Student: The target is a bacterial gamma-glutamyl-gamma-aminobutyrate hydrolase.

Target sequence: MPEHPARDTPRILEAMLPLIGIPLSLDDRERWRPGRRYLYLDELYPRAVEKAGGLPVLLPAHGNPREWADRIDALLIPGGDDLLPPSPYPESVSFTPTPQAQLRFDRALLKASLEQNRPALGICYGAQLLALHHSGQLHHHIPSDLPDANDHQLPETEGRHPIQIEPESRLKEVVESETTSVNSLHQQAIANPGRGMKVSARAPDGVVEAIEAIDRPFVLGVQWHPERLPGAAGQGLIQALVSAARRG

Starting minibinder: MSLELVNILEKHVRYNAKRDKERIAEYKKKVEDQKAQVKRDGTEAGKKKLREMRRQYRRMKRRAKRKGKKEGRRVRRERREAEEAERRQ

The two are predicted to dock like this:
């Protein structure tokens, strides 16, 4: 009589690594070669998912978002280029807009994934997209919209600022502290999180640093870059997404 | 806030003050360039732009000063609270 199959078949548990969908970015402005368009992504995103025990799948911007949402166990929307304002800014302010095809795909993928109750984490651009999905609003240019705010484009490797985390939030459960420090690489910010969402962290200057769904177990957006950060607010947050994908 | 986080906050505040100073200096140069342009061509549109830029320059300076005072008070408060918490341990 074999030992209990469920106890002696860790392959079933191990073989079911949660599939974490990560939409690729689109280069439509010849960053690398004239006349060519590229799908691309910072390798730290899939590396962080792998480190957390998830199976990353990189999704092309021209794919079928509903089919992908059906197949993935959780969604990670990475950082990206700017989101364009609904009204013009002064001519001295320039944006590097997210390509329209990428934006359409990311919006549809997010919508479909949330409709299928997938856990989701939005990072930087992804957090802002999460807010917009819920009818939130952005500050599309922090220096123009919040002239008293601190600089949020800090030195990439060493730049840090504190955040204050809401005591009764999913983020607090992950970080297990009401204060921590994070990196910061952004010029846009969330002005309000939208319907069904709440602010779960702020910088010392009041700039929103995290939002989360009120009535879902794991739908978070963070303005910092956890894929570049160790600890509970960094790799630990990616781990929390992967863990939520397993339960899901 | 721990003393470690207060040190991070203070470094962040100093960085922002430096950046504010740089932005103000850059804008002052733009104002001087517009002043030179008006001296060369004397247009009413150029004069109006110069007046608007001078107002913006003064606003930038006032905001930086107010922000610096507010941030300085916050750092001092947070350091006092962190030092008191450490002494109680």
């Amino acid at each position: 009589m074999p030992e209990h199959p469920a106890r002696d078949t860790p392959r079933i548990l191990e073989a079911m690594l949660p599939l974490i969908g990560i939409p690729l970015s689109l280069d439509d402005r010849e960053r690398w070669r004239p006349g060519r368009r590229y799908l691309y992504l910072d390798e730290l995103y899939p590396r962080a998912v792998e480190k957390a025990g998830g199976l990353p799948v990189l999704l092309p911007a021209h794919g079928n978002p509903r089919e992908w949402a059906d197949r993935i166990d959780a969604l990670l929307i990475p950082g990206g280029d700017d989101l364009l304002p609904p009204s013009p800014y002064p001519e001295s302010v320039s944006f590097t807009p997210t390509p329209q095809a990428q934006l359409r795909f990311d919006r549809a993928l997010l919508k479909a994934s949330l409709e299928q109750n997938r856990p989701a984490l939005g990072i930087c651009y992804g957090a802002q997209l999460l807010a917009l999905h819920h009818s939130g609003q952005l500050h599309h240019h922090i220096p123009s919209d919040l002239p008293d705010a601190n600089d949020h484009q800090l030195p990439e490797t060493e730049g840090r600022h504190p955040i204050q985390i809401e005591p009764e939030s999913r983020l607090k459960e992950v970080v297990e502290s009401e204060t921590t420090s994070v990196n910061s690489l952004h010029q846009q910010a969330i002005a309000n999180p939208g319907r069904g969402m709440k602010v779960s962290a702020r910088a010392p200057d009041g700039v929103v640093e995290a939002i989360e769904a009120i009535d879902r177990p794991f739908v978070l957006g963070v303005q910092w870059h956890p894929e570049r950060l160790p600890g509970a607010a960094g790799q630990g947050l990616i781990q929390a997404l992967v863990s939520a994908a397993r339960r899901g | 806030m721990s003393l470690e986080l207060v040190n991070i906050l203070e470094k962040h505040v100093r960085y922002n003050a430096k950046r504010d100073k740089e932005r103000i200096a850059e804008y002052k140069k733009k104002v001087e360039d517009q002043k030179a342009q008006v001296k060369r061509d004397g247009t009413e549109a150029g004069k109006k732009k110069l007046r608007e830029m001078r107002r913006q320059y003064r606003r930038m300076k006032r905001r930086a000063k107010r922000k610096g005072k507010k941030e300085g008070r916050r750092v001092r408060r947070e350091r006092r609270e962190a030092e008191e918490a450490e002494r109680r341990q």

Nothing here is measured: structures and effects on binding alike are a model's predictions.

How does the binder swap Y15M fare?

Tutor: It ranks far lower than the start, which remains the baseline. Y15, on the binder's first helix, rests against target L154 and P155. With methionine, the model cannot place the binder reliably. A flexible chain may be a poor substitute for a broad ring on that nonpolar patch.

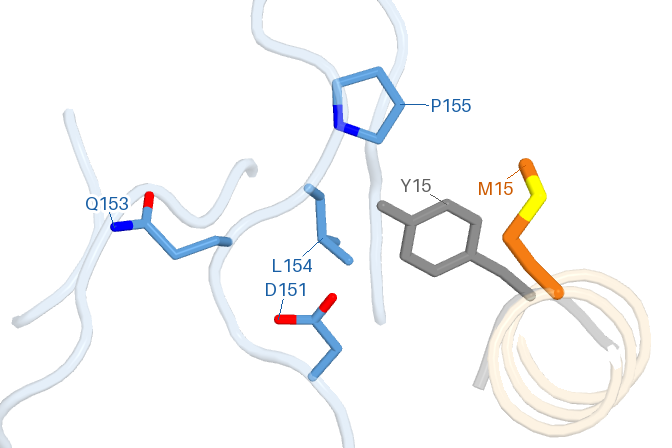
Y15M is shown with the old side chain in gray, the new one in orange, and target D151, Q153, L154 and P155 in blue. In every panel, a dashed line is a polar contact in that particular model; some don't hold up in repeat predictions, and the text doesn't count them.

Student: What about L5D, on the same helix?

Tutor: Predicted binding is greatly reduced. The leucine lies against target strand residues T179, T180 and S181, and with aspartate the binding geometry becomes uncertain. Partly burying a charge there is probably costly.

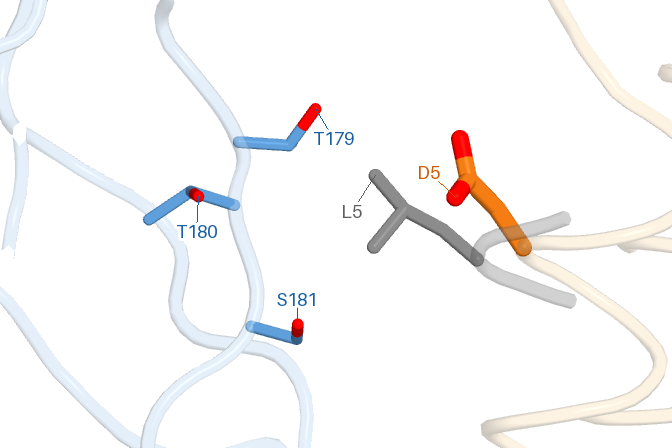
L5D is overlaid on the baseline pose beside target T179, T180 and S181.

Student: And K67Q, on the second helix?

Tutor: That design is predicted to bind much worse. The lysine lies along target D148 and hydrogen-bonds to the backbone of A149. Glutamine yields no dependable complex, perhaps because it lacks both the reach and the positive charge that suit this acidic loop.

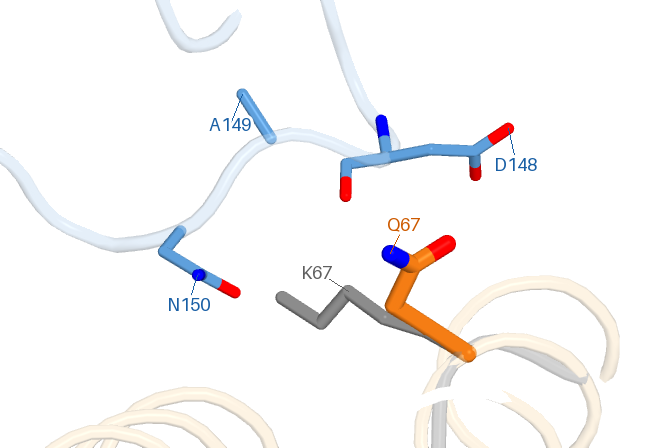
K67Q is overlaid on the baseline pose beside target D148, A149 and N150.

Student: What does Y15I do?

Tutor: Predicted affinity is far lower, and the binder has no clear placement. Isoleucine, like methionine, is hydrophobic, so hydrophobicity alone seems insufficient. Target L154 and P155 may need a flat aromatic face, a common partner for proline.

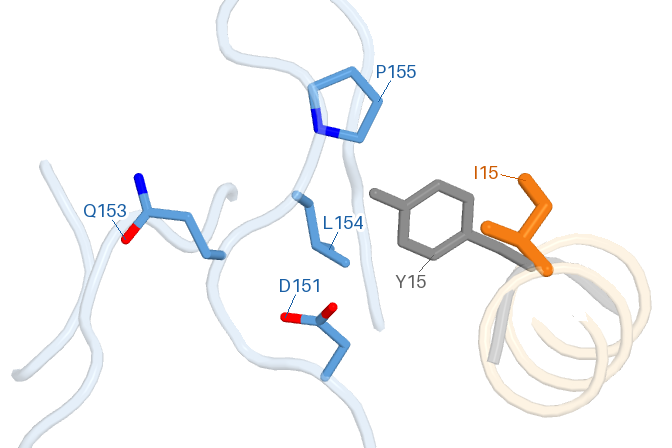
Y15I is overlaid on the baseline pose near target D151, Q153, L154 and P155.

Student: How does L9N compare?

Tutor: It is far inferior by the score. L9, on the first helix, touches target P162 and P204, whereas the asparagine design has no trustworthy pose. Proline rings offer an amide no hydrogen bonds to replace those it makes with water, which could explain the drop.

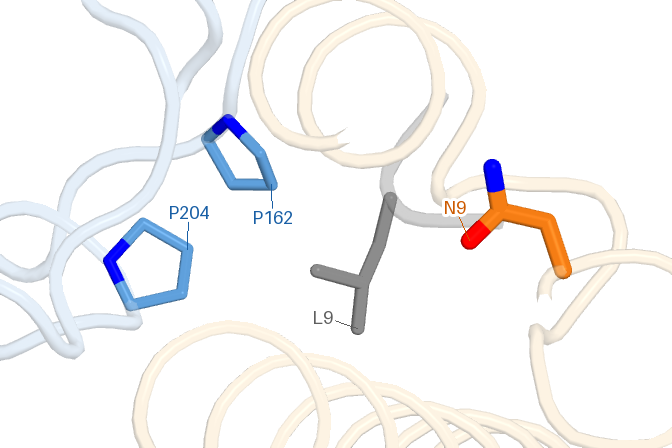
L9N is overlaid on the baseline pose beside target P162 and P204.

Student: And next door, I8Q?

Tutor: It ranks much lower. The isoleucine nestles against target R160, H161 and S181; with glutamine, the model is unsure where the binder sits. Those neighbors are polar, but their carbon atoms probably offer a surface better suited to a nonpolar partner.

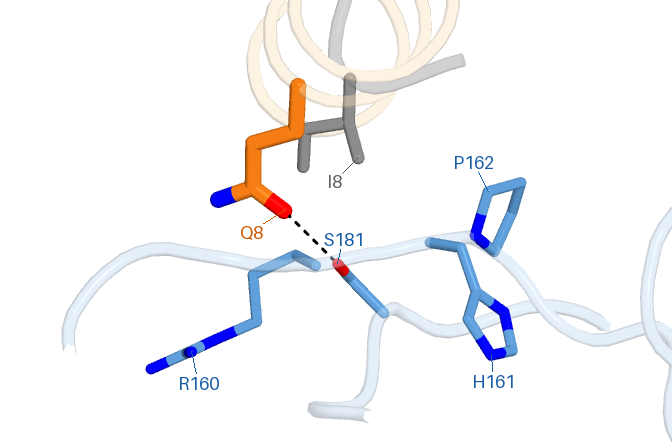
I8Q is shown with target R160, H161, P162 and S181.

Student: What happens with L5Y and R19K together?

Tutor: Predicted binding is sharply reduced. In the baseline, L5 meets target T179 through S181, and R19, farther along the first helix, forms a salt bridge with target D151. The new design has no convincing placement. Tyrosine may be too bulky, or lysine may bridge less well, but the effects cannot be separated.

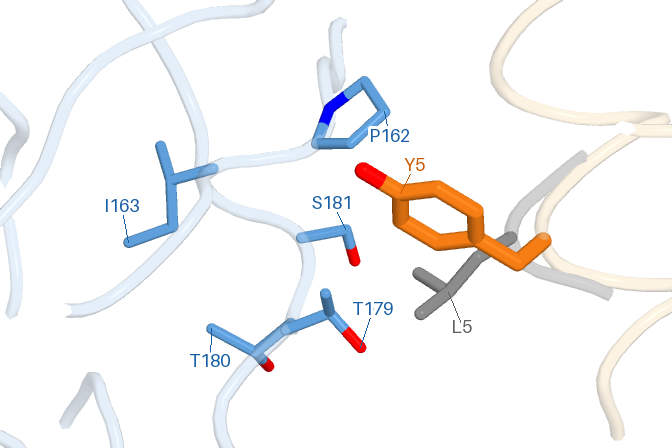
L5Y is overlaid on the baseline pose near target P162, I163, T179, T180 and S181.

Student: What about E71Y, on the second helix?

Tutor: It is predicted to bind far better and becomes the baseline. Glutamate hydrogen-bonds to target N150. Tyrosine instead presses against N150 and D205 and hydrogen-bonds to the backbone of D148. The gain plausibly comes from filling space between these target loops while removing a negative charge near their aspartates.

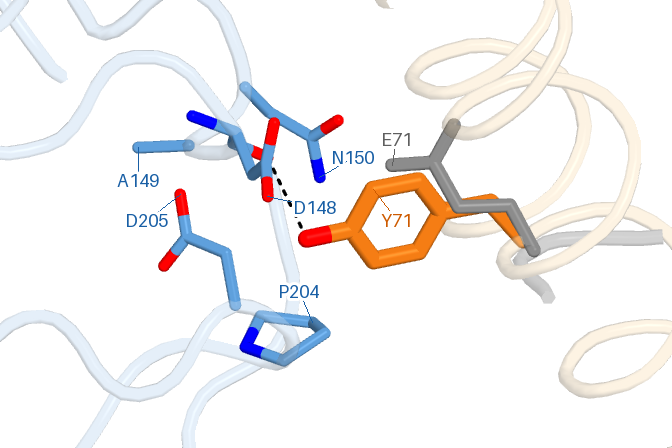
E71Y is shown with target D148, A149, N150, P204 and D205.

Student: With Y71 in place, how does I8V do?

Tutor: Predicted binding is essentially unchanged, so I8 stays. Valine keeps the contacts with target R160, H161 and S181 and adds P162, while binder R74 stops leaning on target P204. Unlike glutamine, a smaller branched hydrophobic residue appears adequate.

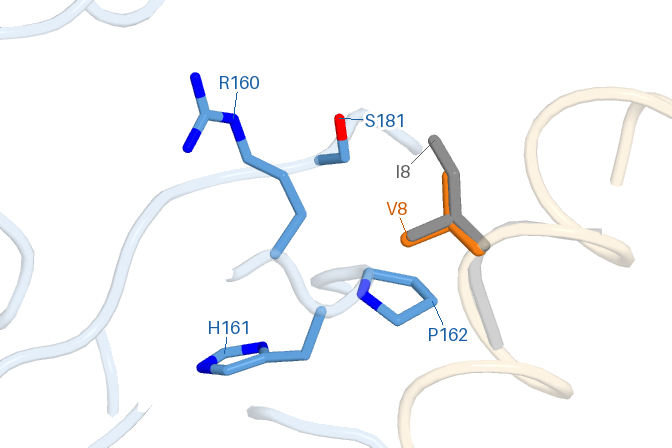
I8V is shown with target R160, H161, P162 and S181.

Student: And H12K with R66K?

Tutor: The pair ranks far lower. H12, on the first helix, sits among target N150, L154 and H161, and R66, on the second, makes a salt bridge with target D148. With the lysines, no reliable arrangement emerges. Replacing a tucked-in ring with a charged chain looks more disruptive, though neither swap appears alone.

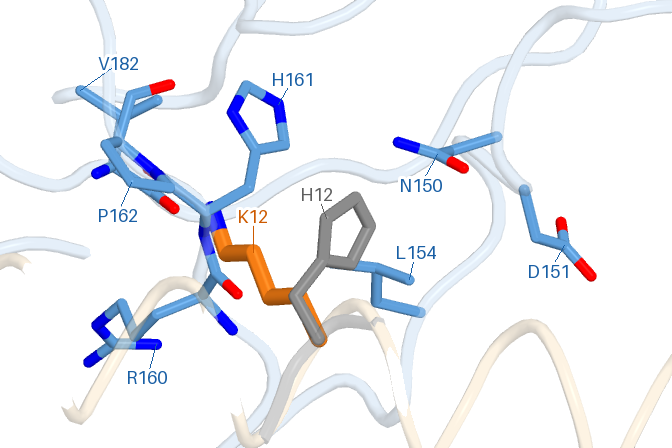
H12K is overlaid on the baseline pose among target residues including N150, D151, L154 and H161.

Student: What comes of R23V plus Y71A?

Tutor: Predicted affinity is lower. R23, on the first helix, gives up a salt bridge to target D151, and position 71 loses its hold on target D148, N150 and D205. Neither small replacement keeps consistent contact with the target, so either loss could contribute.

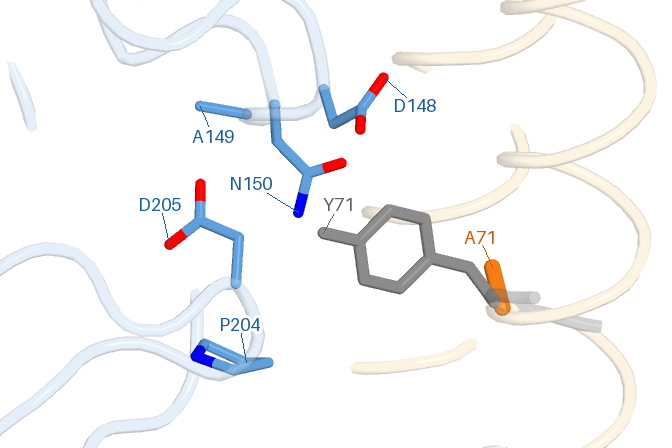
Y71A is shown with target D148, A149, N150, P204 and D205.

Student: How about N16S with R63D?

Tutor: This design ranks higher, and both swaps enter the baseline. On the first helix, serine does what asparagine does: it touches target N150 and D151, hydrogen-bonding to N150 and the D151 backbone. On the second, R63 rests on target P147, which aspartate only grazes.

Elsewhere, binder I8 gains contact with target P162, binder H12 bonds to the target's D151 backbone, and binder R19 settles against D151, while binder R74 loses its packing against target P204. A smaller residue at 16 might let the helix seat more snugly, but neither swap can take sole credit.

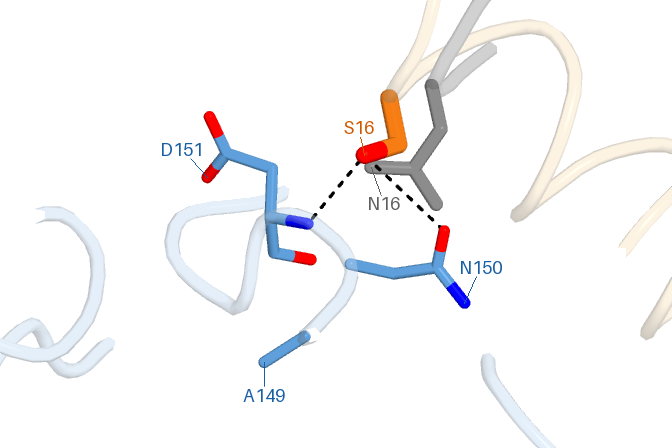
N16S is shown with target A149, N150 and D151.

Student: What does R74Q change?

Tutor: It ranks about level, and the baseline keeps R74. Both side chains hydrogen-bond from the second helix to the backbone of target P204, so the positive charge seems dispensable.

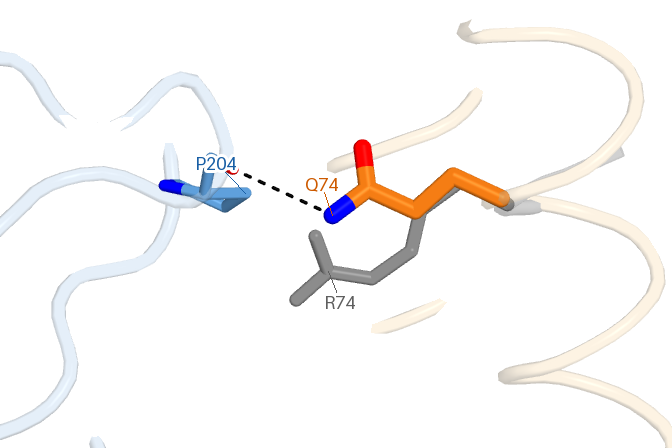
R74Q is shown with target P204.

Student: And D63S?

Tutor: Predicted affinity is about the same, so D63 stays. Where aspartate just brushes target P147, serine hydrogen-bonds to its backbone. Meanwhile, binder S16 loses packing against target D151, and binder K49 loses a salt bridge to target E91. These changes may offset each other, and a negative charge at 63 seems unnecessary.

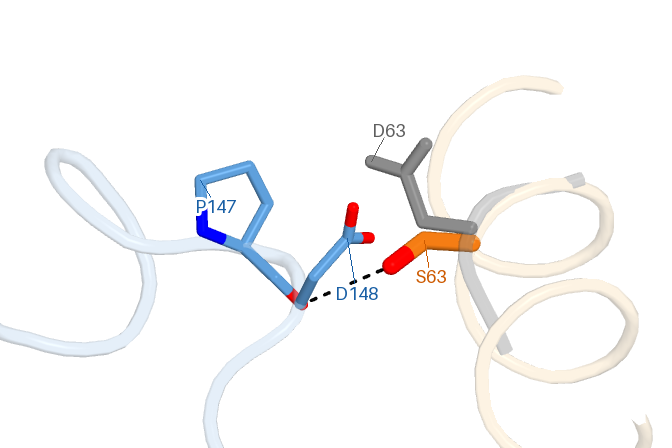
D63S is shown with target P147 and D148.

Student: How do S16Q and Y71E fare together?

Tutor: They are far inferior by the score. Glutamine keeps the packing and the bond to the target's D151 backbone, but loses the hydrogen bond to N150. Glutamate hardly reaches target N150 and drops tyrosine's other contacts. The binder shifts, its M1 and I8 leaving target P162 and its H12 leaving target N150. Given the E71Y result, losing tyrosine probably matters, though glutamine's share is unknown.

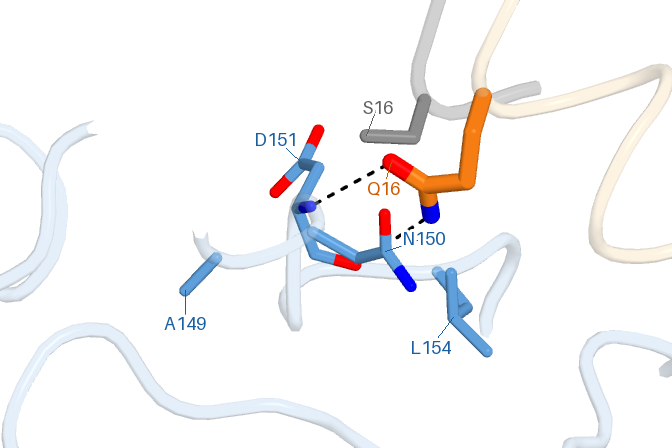
S16Q is shown with target A149, N150, D151 and L154.

Student: What about H12W with Y71F?

Tutor: Predicted binding is roughly unchanged, and the baseline stands. Tryptophan retains histidine's contacts and also reaches target H152, P204 and D205. Phenylalanine keeps target N150 and D205 and adds P204, but has no hydroxyl to bond to the D148 backbone. Packing against target D151 is gained by binder Y15 and lost by binder S16. Both positions seem to accept another ring, although a gain at one could hide a loss at the other.

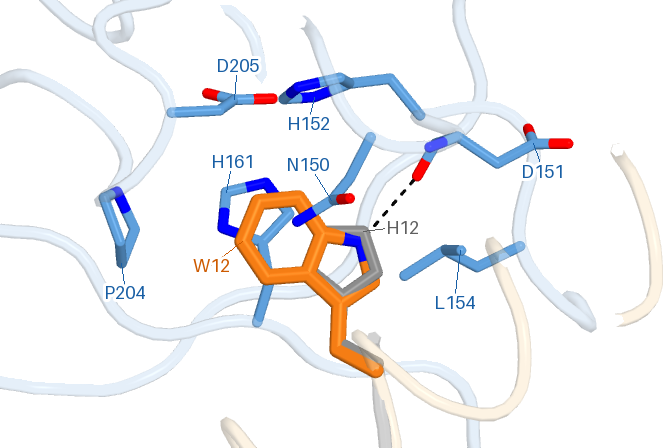
H12W is shown with target N150, D151, H152, L154, H161, P204 and D205.

Student: Which design is best overall?

Tutor: The one carrying N16S, R63D and E71Y. It is predicted to bind far better than the start, with a confidently modelled interface.

Its sequence: MSLELVNILEKHVRYSAKRDKERIAEYKKKVEDQKAQVKRDGTEAGKKKLREMRRQYRRMKRDAKRKGKKYGRRVRRERREAEEAERRQ

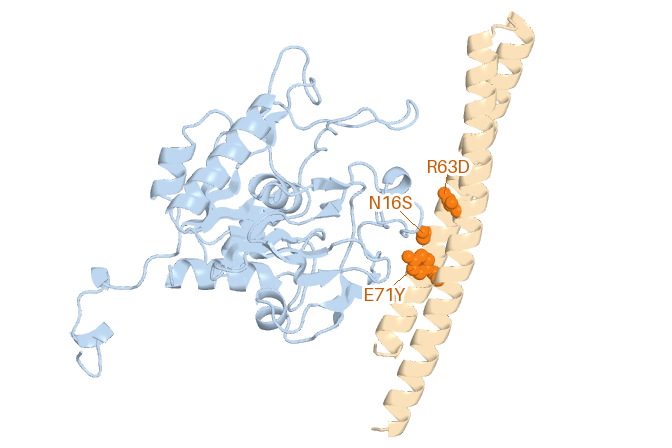
The whole final complex is shown with the target in pale blue, the binder in pale orange, and the side chains changed by N16S, R63D and E71Y as orange spheres.

Student: So what does this target want from a binder?

Tutor: On the binder's first helix, the predictions favor leucines at 5 and 9 and isoleucine or valine at 8, covering the target's strands and nearby P204. They favor a ring at 12, tyrosine at 15 against target L154 and P155, and probably a small hydrogen-bonding residue at 16. Arginines at 19 and 23 pair with target D151, though neither's contribution is isolated.

On the second helix, they favor lysine at 67 beside target D148, which binder R66 also engages, and an aromatic residue at 71 against target N150 and D205, the clearest single gain. Positions 63 and 74 look more tolerant. The changes to avoid are polar residues at 5, 8 or 9, losing the ring at 15, glutamine at 67, and glutamate at 71.